Mutating a Minibinder Against a Bacterial 8-oxo-dGTP Diphosphatase

The target was a bacterial 8-oxo-dGTP diphosphatase, an enzyme that breaks down an oxidized nucleotide before it can enter DNA. The site lay mainly along a helical stretch near its C-terminus and on a neighboring helix.

Target sequence: MVSDQSPVNVVAGVLWRAGRLLVTRRADDDPLGPVWEFPGGKVEPGETPARALARELREELGVDVEVGEELERIRHDYDHVSITLIVLRCPRFAGEPEGREGQALAWLRPDELADYRFPAADAQLLARLPALAVRWAAEGGV

Starting sequence of the 64-residue minibinder: SSKSFEDIALDLFERKDMDALKEYVKEVMKKSGLSGILKSFKSDKEFDDFIYLLMYLVIKKRKR

This is the structural model for those sequences.
Amino acid sequence: MVSDQSPVNVVAGVLWRAGRLLVTRRADDDPLGPVWEFPGGKVEPGETPARALARELREELGVDVEVGEELERIRHDYDHVSITLIVLRCPRFAGEPEGREGQALAWLRPDELADYRFPAADAQLLARLPALAVRWAAEGGV
Amino acid sequence: SSKSFEDIALDLFERKDMDALKEYVKEVMKKSGLSGILKSFKSDKEFDDFIYLLMYLVIKKRKR
Repeated sequence: MVSDQSPVNVVAGVLWRAGRLLVTRRADDDPLGPVWEFPGGKVEPGETPARALARELREELGVDVEVGEELERIRHDYDHVSITLIVLRCPRFAGEPEGREGQALAWLRPDELADYRFPAADAQLLARLPALAVRWAAEGGV
Repeated sequence: SSKSFEDIALDLFERKDMDALKEYVKEVMKKSGLSGILKSFKSDKEFDDFIYLLMYLVIKKRKR
């Protein structure tokens, strides 16, 4: 059975520095309070996920990232669209991140993530991040 | 050649020396500023589950 959905690929980057993960928040318009997210955006036609992430992070944060391993690839099917979330590690980056589109930034320890509200789509990544953090910290003292 | 965290952890895991593996991981977490994660476990079972998840991710990375 073939679905007649228009697939959309969305990338998100996990930036790790000194034991902390970079998350962003748009200006709050959610009635339940601010929702935080990992920075990223849509993959454009003809782009690889890695190129899309690098482009989005330069636009949003003003940083040049090295894109590393794929951490997650999760497909979500909705009534009129299929969204694939592709999460990529950014082990190194140049520049100091800033919210160039007005977003707030935070550098969170993995144990702090549960104190912040994220989209439901991030639940699997959030569950894995503490173990990933141990692996990453051990790779070179980050 | 020096051994990485992954080499040491895999060696302990493959030898089924789980007490040594858990102690090694705790030491790495403390040395790396990740004590907050370690303190967040509510039971020995939660830590055991974390160790197996960590080893799954280590093994998955090495088998690409």

All structures and binding effects were computed rather than measured, and may be mistaken. Each variant was made by mutating the parent sequence, meaning the best binder design up to that point.

The first variant carried Leu57Asn in the binder's fourth helix, where leucine lay against target Ala131 and Leu132 and made a backbone hydrogen bond to target Arg135. Set against the parent sequence, its predicted binding was inferior. No reliable binding arrangement emerged, perhaps because asparagine gave up nonpolar contact with nothing to compensate.

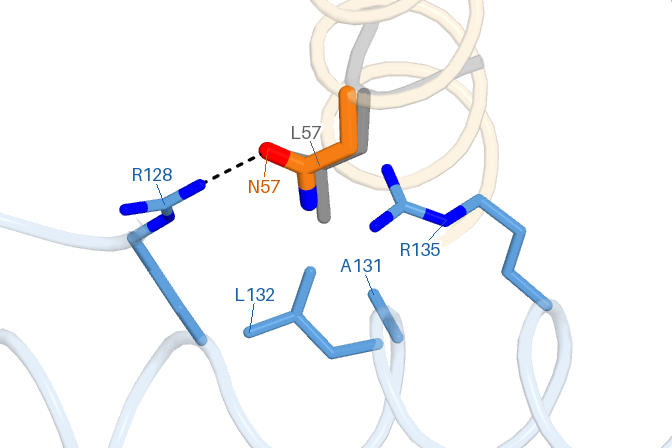
Leu57Asn is shown with the old side chain gray, the new one orange, and target Arg128, Ala131, Leu132 and Arg135 blue. Dashes in these pictures mark polar contacts in a single prediction; the discussion ignores those that don't recur across predictions.

The next variant combined Leu34Glu, Leu53Met, Leu54Phe and Lys61Leu. Between them, the leucines covered target Ala131 and Val134, while the lysine met target Arg135 and formed a salt bridge with Glu139. Modelled affinity seemed lower than that of the parent sequence. The binder could not be placed with confidence. A charge beside the valine or loss of the salt bridge could have contributed, but neither was tested alone.

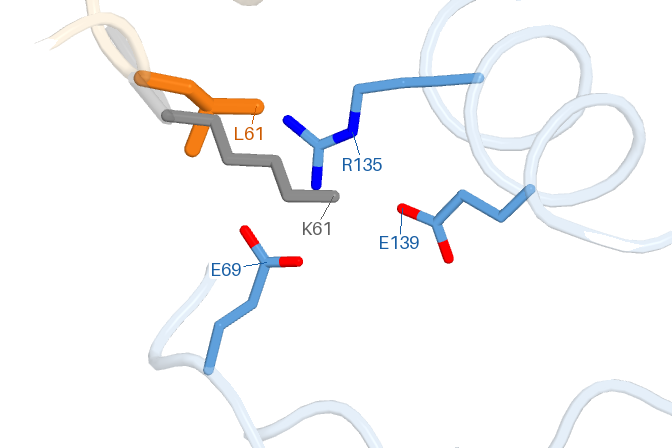
Lys61Leu is overlaid on the parent's pose near target Glu69, Arg135 and Glu139.

Phe5Met, Glu6Gln and Ser32Glu were tried together. In the binder's first helix, Phe5 touched target Ala138 and Glu6 sat near target Glu139; in its second, Ser32 grazed target Ala137. The predicted effect on binding was likely negative. With no dependable pose, contacts could not explain the result.

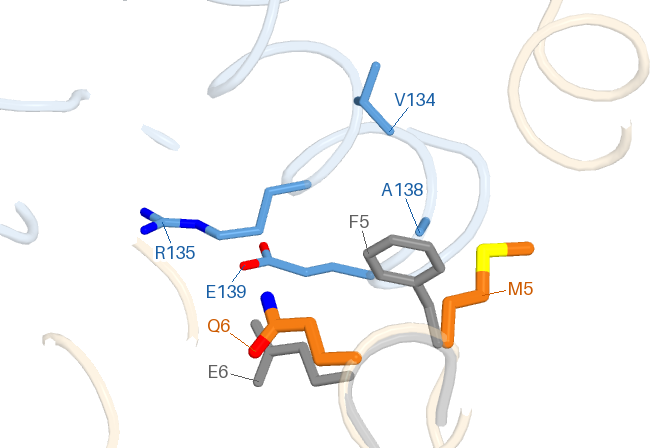
Phe5Met and Glu6Gln are overlaid on the parent's pose near target Ala138 and Glu139.

Leu54Ser replaced a fourth-helix leucine that rested on target Ala131 and Val134. Compared with the parent sequence, the variant was computed to bind less well. Its placement was uncertain, and a small polar serine probably left this nonpolar patch poorly covered.

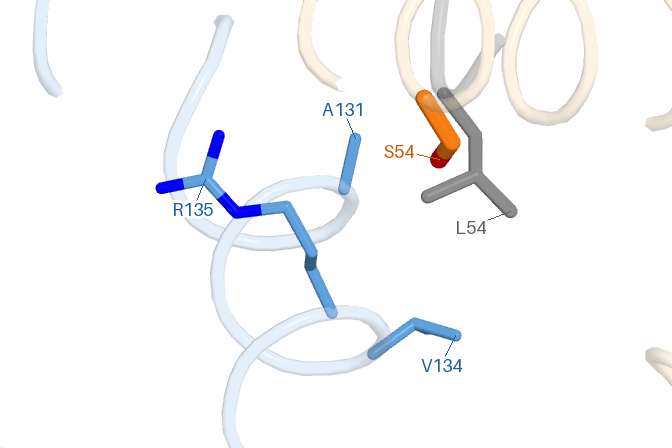
Leu54Ser is overlaid on the parent's pose beside target Ala131, Val134 and Arg135.

Ile37His altered the binder's third helix, where isoleucine contacted target Pro110 and Pro130. Predicted affinity appeared lower than that of the parent sequence. Again no convincing complex formed, suggesting that a polar ring suited the prolines less than an aliphatic side chain did.

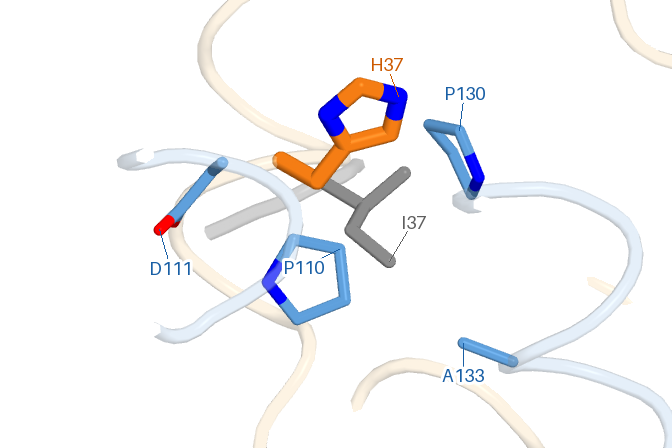
Ile37His is shown with target Pro110, Asp111 and Pro130.

Leu57Glu revisited the leucine beside target Ala131, Leu132 and Arg135. The computed outlook for binding was likely positive, and this variant became the parent sequence. Glutamate kept contact with target Leu132 and formed a salt bridge with Arg128. Elsewhere, binder Phe5 reached target Val134, and binder Glu6 paired with target Arg135. Since neutral asparagine had fared poorly here, the negative charge probably made the difference.

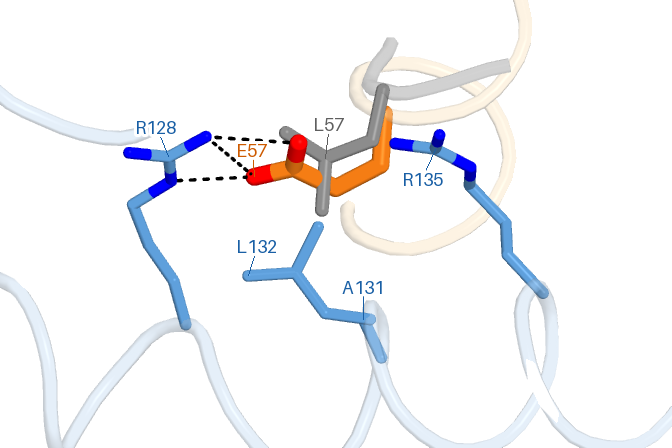
Leu57Glu is shown with target Arg128, Ala131, Leu132 and Arg135.

Gly36Lys added a side chain to the third helix, where glycine only brushed target Asp111. Judged against the parent sequence, its modelled binding was inferior. Lysine lay against target Arg109, and binder Ile37 gained contact with Asp111. Like-charge repulsion may have contributed in this sequence, though the contacts did not settle the cause.

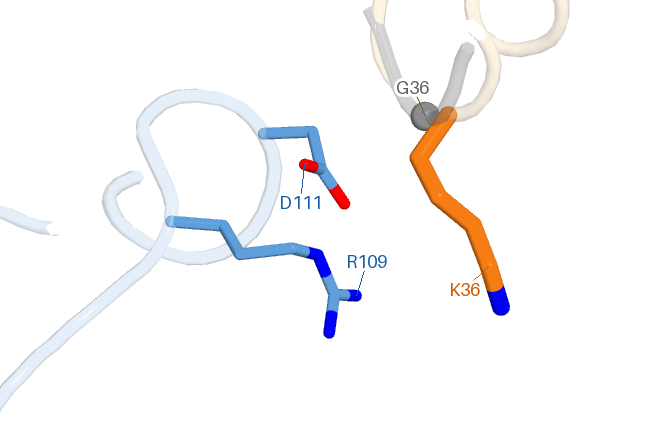
Gly36Lys is shown beside target Arg109 and Asp111.

Ile8Val and Ile37Leu came together. Binder Ile8 had no lasting target contact, whereas Ile37 met target Pro110 and Pro130. Expected affinity seemed higher than that of the parent sequence, and both mutations were kept. Leu37 retained both prolines and added contact and a backbone hydrogen bond with target Asp111, while binder Ser32 settled against target Ala137. Val8 stayed off the interface, so a better fit at position 37 was plausible but unproven.

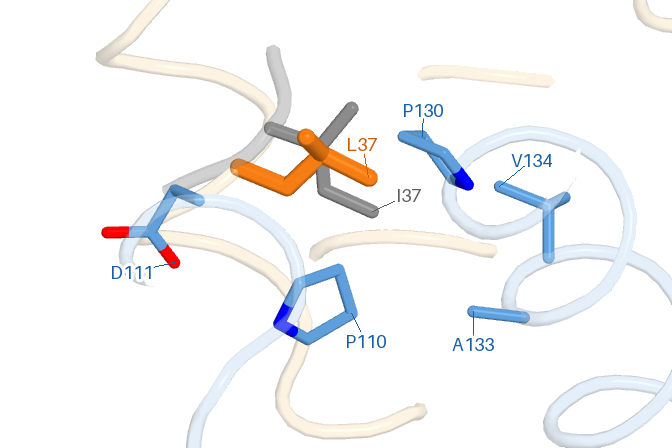
Ile37Leu is shown among target Pro110, Asp111 and Pro130.

Phe5Tyr added a hydroxyl to the ring lying on target Val134 and Ala138. The predicted outlook for binding was strongly negative. Tyrosine kept both contacts and also reached target Arg135, so lost contacts did not explain the large decline. Partly burying the hydroxyl without a hydrogen-bond partner may have been costly.

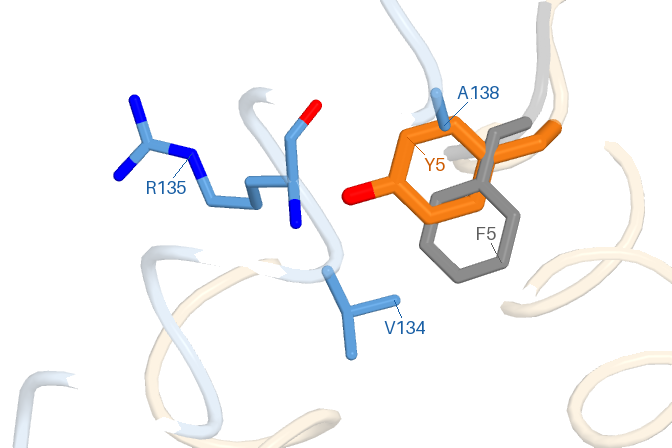
Phe5Tyr is shown against target Val134, Arg135 and Ala138.

Gly36Ser returned to the glycine that skimmed target Asp111. Set against the parent sequence, its predicted binding was superior, and serine was carried forward. It rested on target Arg109 and hydrogen-bonded to both Arg109 and Asp111. A hydroxyl can donate and accept hydrogen bonds, which probably suited this oppositely charged pair.

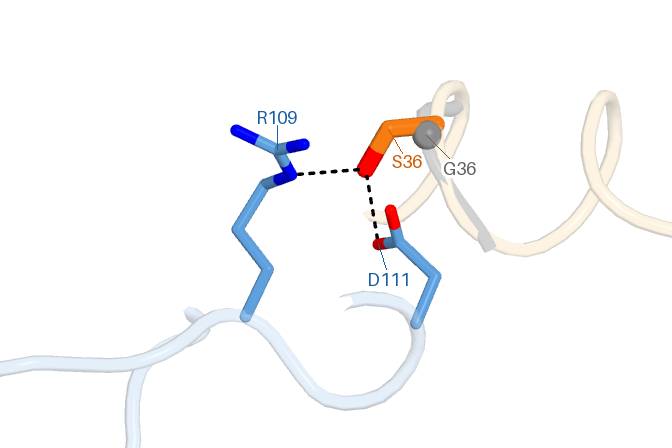
Gly36Ser is shown beside target Arg109 and Asp111.

Another variant combined Ser32Phe, Ser36Arg and Leu37Met. Binder Ser32 touched target Ala137, Ser36 bonded to target Arg109 and Asp111, and Leu37 spanned target Pro110, Asp111 and Pro130. Computed affinity appeared lower than that of the parent sequence. Phenylalanine added target Ala138, but arginine lost the hydrogen bonds and lay against Arg109, and methionine kept only Pro130. The third helix's losses may have outweighed the gain.

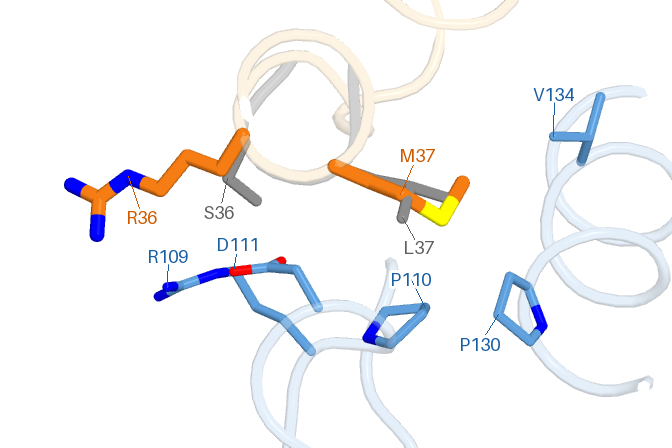
Leu37Met and Ser36Arg are shown with target Arg109, Pro110, Asp111 and Pro130.

Ser40Lys, Leu54Phe and Lys61Ile changed a serine grazing target Asp111, a leucine on target Ala131 and Val134, and a lysine against target Arg135. The modelled effect on binding was likely unfavorable. Lys40 met Asp111 and Ile61 stayed on Arg135, but Phe54 exchanged Ala131 for Arg135, and binder Leu37 lost target Pro110. The combination may have shifted the binder on its site.

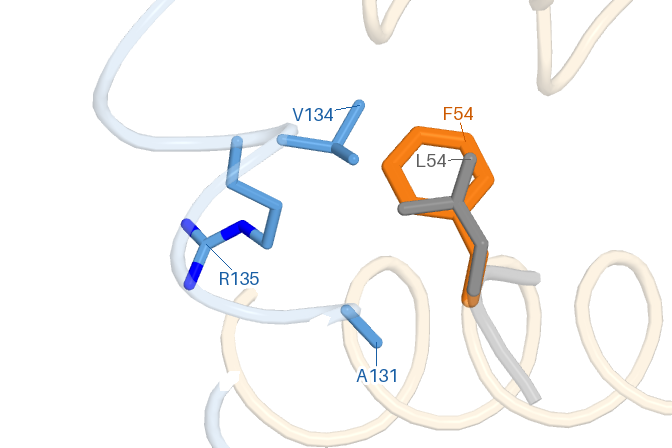
Leu54Phe is shown with target Ala131, Val134 and Arg135.

Leu37Tyr replaced the leucine contacting target Pro110, Asp111 and Pro130. Beside the parent sequence, its predicted binding was far inferior. Tyrosine touched the same residues, but binder Ser36 lost its hydrogen bonds to target Arg109 and Asp111. The bulky ring probably displaced its neighbor.

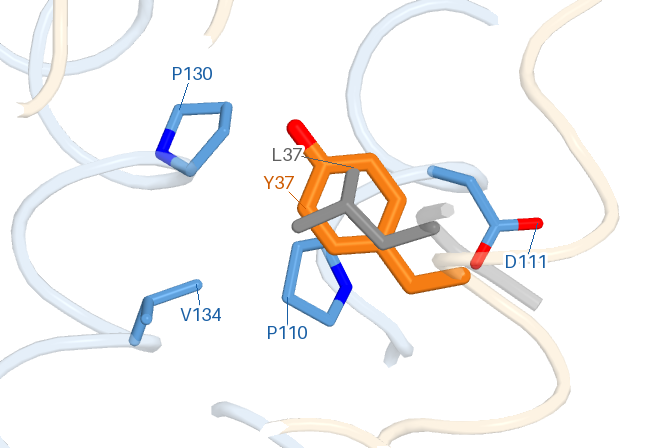
Leu37Tyr is shown among target Pro110, Asp111 and Pro130.

Glu6Asp, Asp19Pro, Ser32Asn and Lys60Ala were introduced together. Binder Glu6 paired with target Arg135 but lay near Glu139, Asp19 had no stable contact, Ser32 touched target Ala137, and Lys60 sat near target Arg128. Modelled affinity seemed higher than that of the parent sequence, and all four were retained. Asp6 kept the salt bridge and Asn32 the alanine contact, while Pro19 and Ala60 lay off the interface. Binder Phe5 and Leu54 also reached Arg135. Relief of like-charge repulsion at positions 6 and 60 may have helped, although no mutation was isolated.

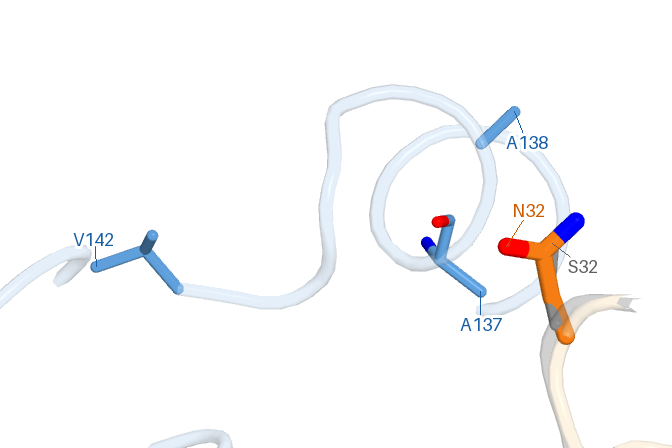
Ser32Asn is shown near target Ala137, Ala138 and Val142.

Val28Ser, Lys61Ala and Lys63Asn followed. Binder Val28 touched target Ala138, Lys61 paired with target Glu69 while lying against Arg135, and Lys63 had no steady partner. The predicted outlook for binding was likely positive, and all three entered the parent sequence. Ser28 and Ala61 only skimmed the target, and Asn63 remained free. Removing positive charge near Arg135 may have offset the lost salt bridge, but the contacts gave no clear explanation.

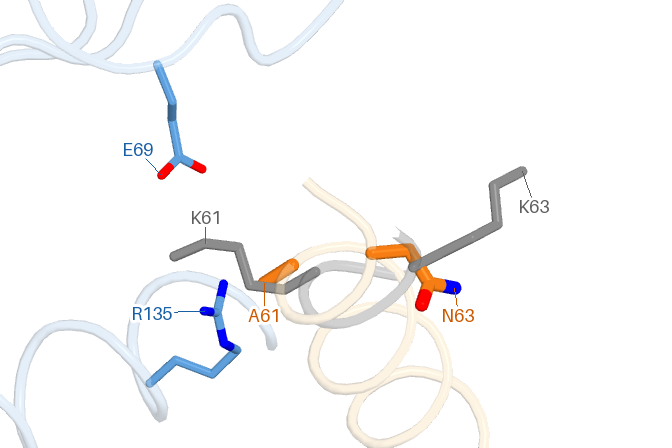
Lys61Ala and Lys63Asn are shown with target Glu69 and Arg135.

Ala61Trp enlarged a residue that scarcely reached target Arg135. Compared with the parent sequence, its computed binding was indistinguishable, so alanine stayed. Tryptophan contacted target Glu69 and Arg135, while binder Leu54 lost Arg135, perhaps an even exchange.

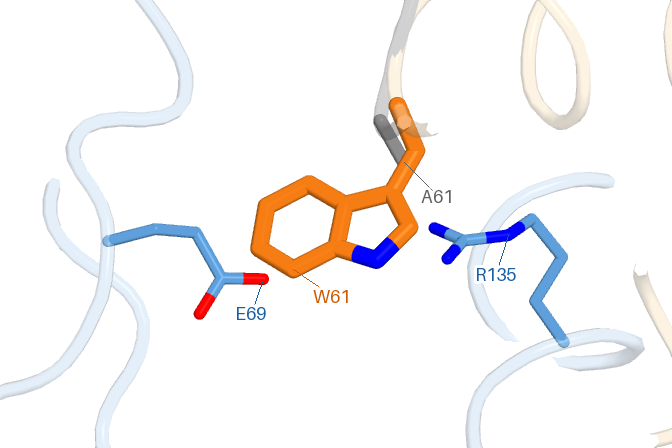
Ala61Trp is shown with target Glu69 and Arg135.

Ser36Arg, now alone, replaced the serine bonded to target Arg109 and Asp111. Predicted affinity seemed about the same as that of the parent sequence, which was retained. Arginine lost the hydrogen bonds and lay against Arg109 despite their like charges. Contact between the arginines may have compensated in a way lysine had not, so charge alone did not appear to govern this position.

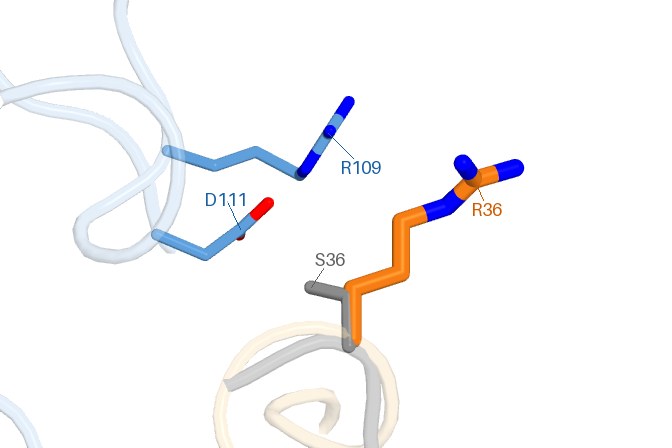
Ser36Arg is shown beside target Arg109 and Asp111.

Asn32Tyr changed the second-helix residue resting on target Ala137. The modelled outlook for binding was likely neutral, and asparagine was kept. Tyrosine added target Ala138, and binder Arg64 no longer lay near target Arg128. Extra coverage here apparently counted for little.

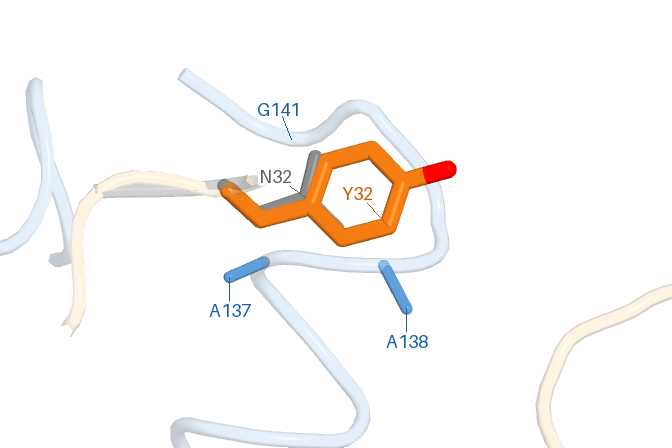
Asn32Tyr is shown near target Ala137, Ala138 and Gly141.

Leu37Lys and Leu54Met replaced one leucine on target Pro110, Asp111 and Pro130 and another on target Ala131, Val134 and Arg135. Set against the parent sequence, predicted binding was far inferior. Lys37 lost Pro110, although binder Leu34 picked it up, and Met54 kept only Val134. Poorer coverage of both nonpolar patches was a likely cause, with each mutation's share unknown.

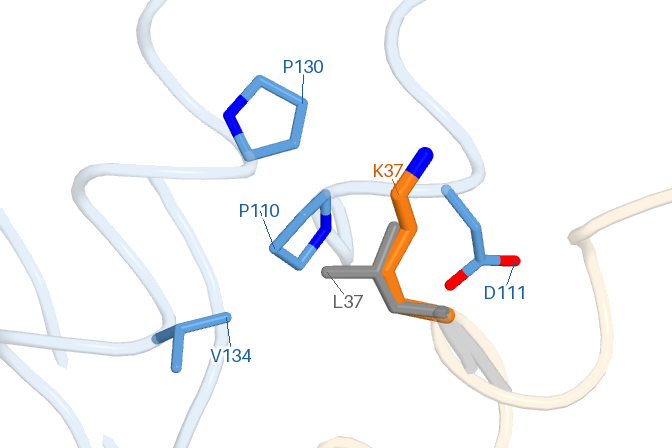
Leu37Lys is shown among target Pro110, Asp111 and Pro130.

The best design carried Glu6Asp, Ile8Val, Asp19Pro, Val28Ser, Ser32Asn, Gly36Ser, Ile37Leu, Leu57Glu, Lys60Ala, Lys61Ala and Lys63Asn. It was predicted to bind far better than the starting design, with a confidently modelled interface.

Final sequence: SSKSFDDVALDLFERKDMPALKEYVKESMKKNGLSSLLKSFKSDKEFDDFIYLLMYEVIAARNR

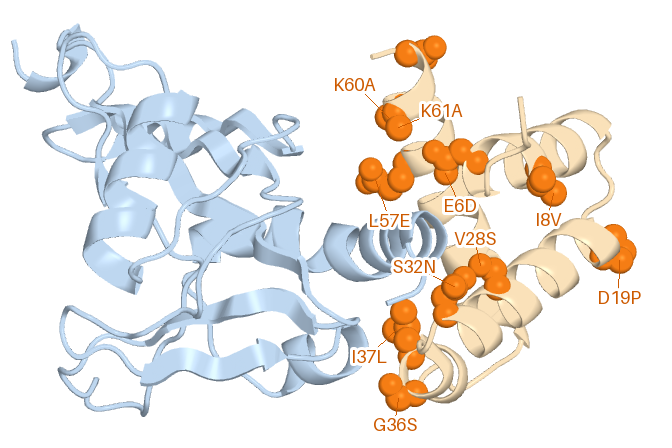
The final complex is shown with the target pale blue, the binder pale orange, and side chains that differ from the start as orange spheres.

The predictions favored a nonpolar binder face over target Pro130, Ala131, Val134 and Ala138, supplied by Phe5, Met29, Leu34, Phe50, Leu53 and Leu54, with Leu37 reaching across target Pro110 and Pro130. Around that face, they favored acidic partners for the target's arginines, namely Glu57 for Arg128 and Asp6 for Arg135, and a serine at binder position 36 for target Arg109 and Asp111, though arginine was tolerated there.

They disfavored tyrosine at binder positions 5 and 37 most sharply among single mutations, along with lysine at 36, histidine at 37, serine at 54 and asparagine at 57. Every combination that replaced Leu37 or Leu54 also fared worse. Lysines at 60 and 61 appeared dispensable, and large aromatic residues at 32 and 61 added contact without improving predicted binding.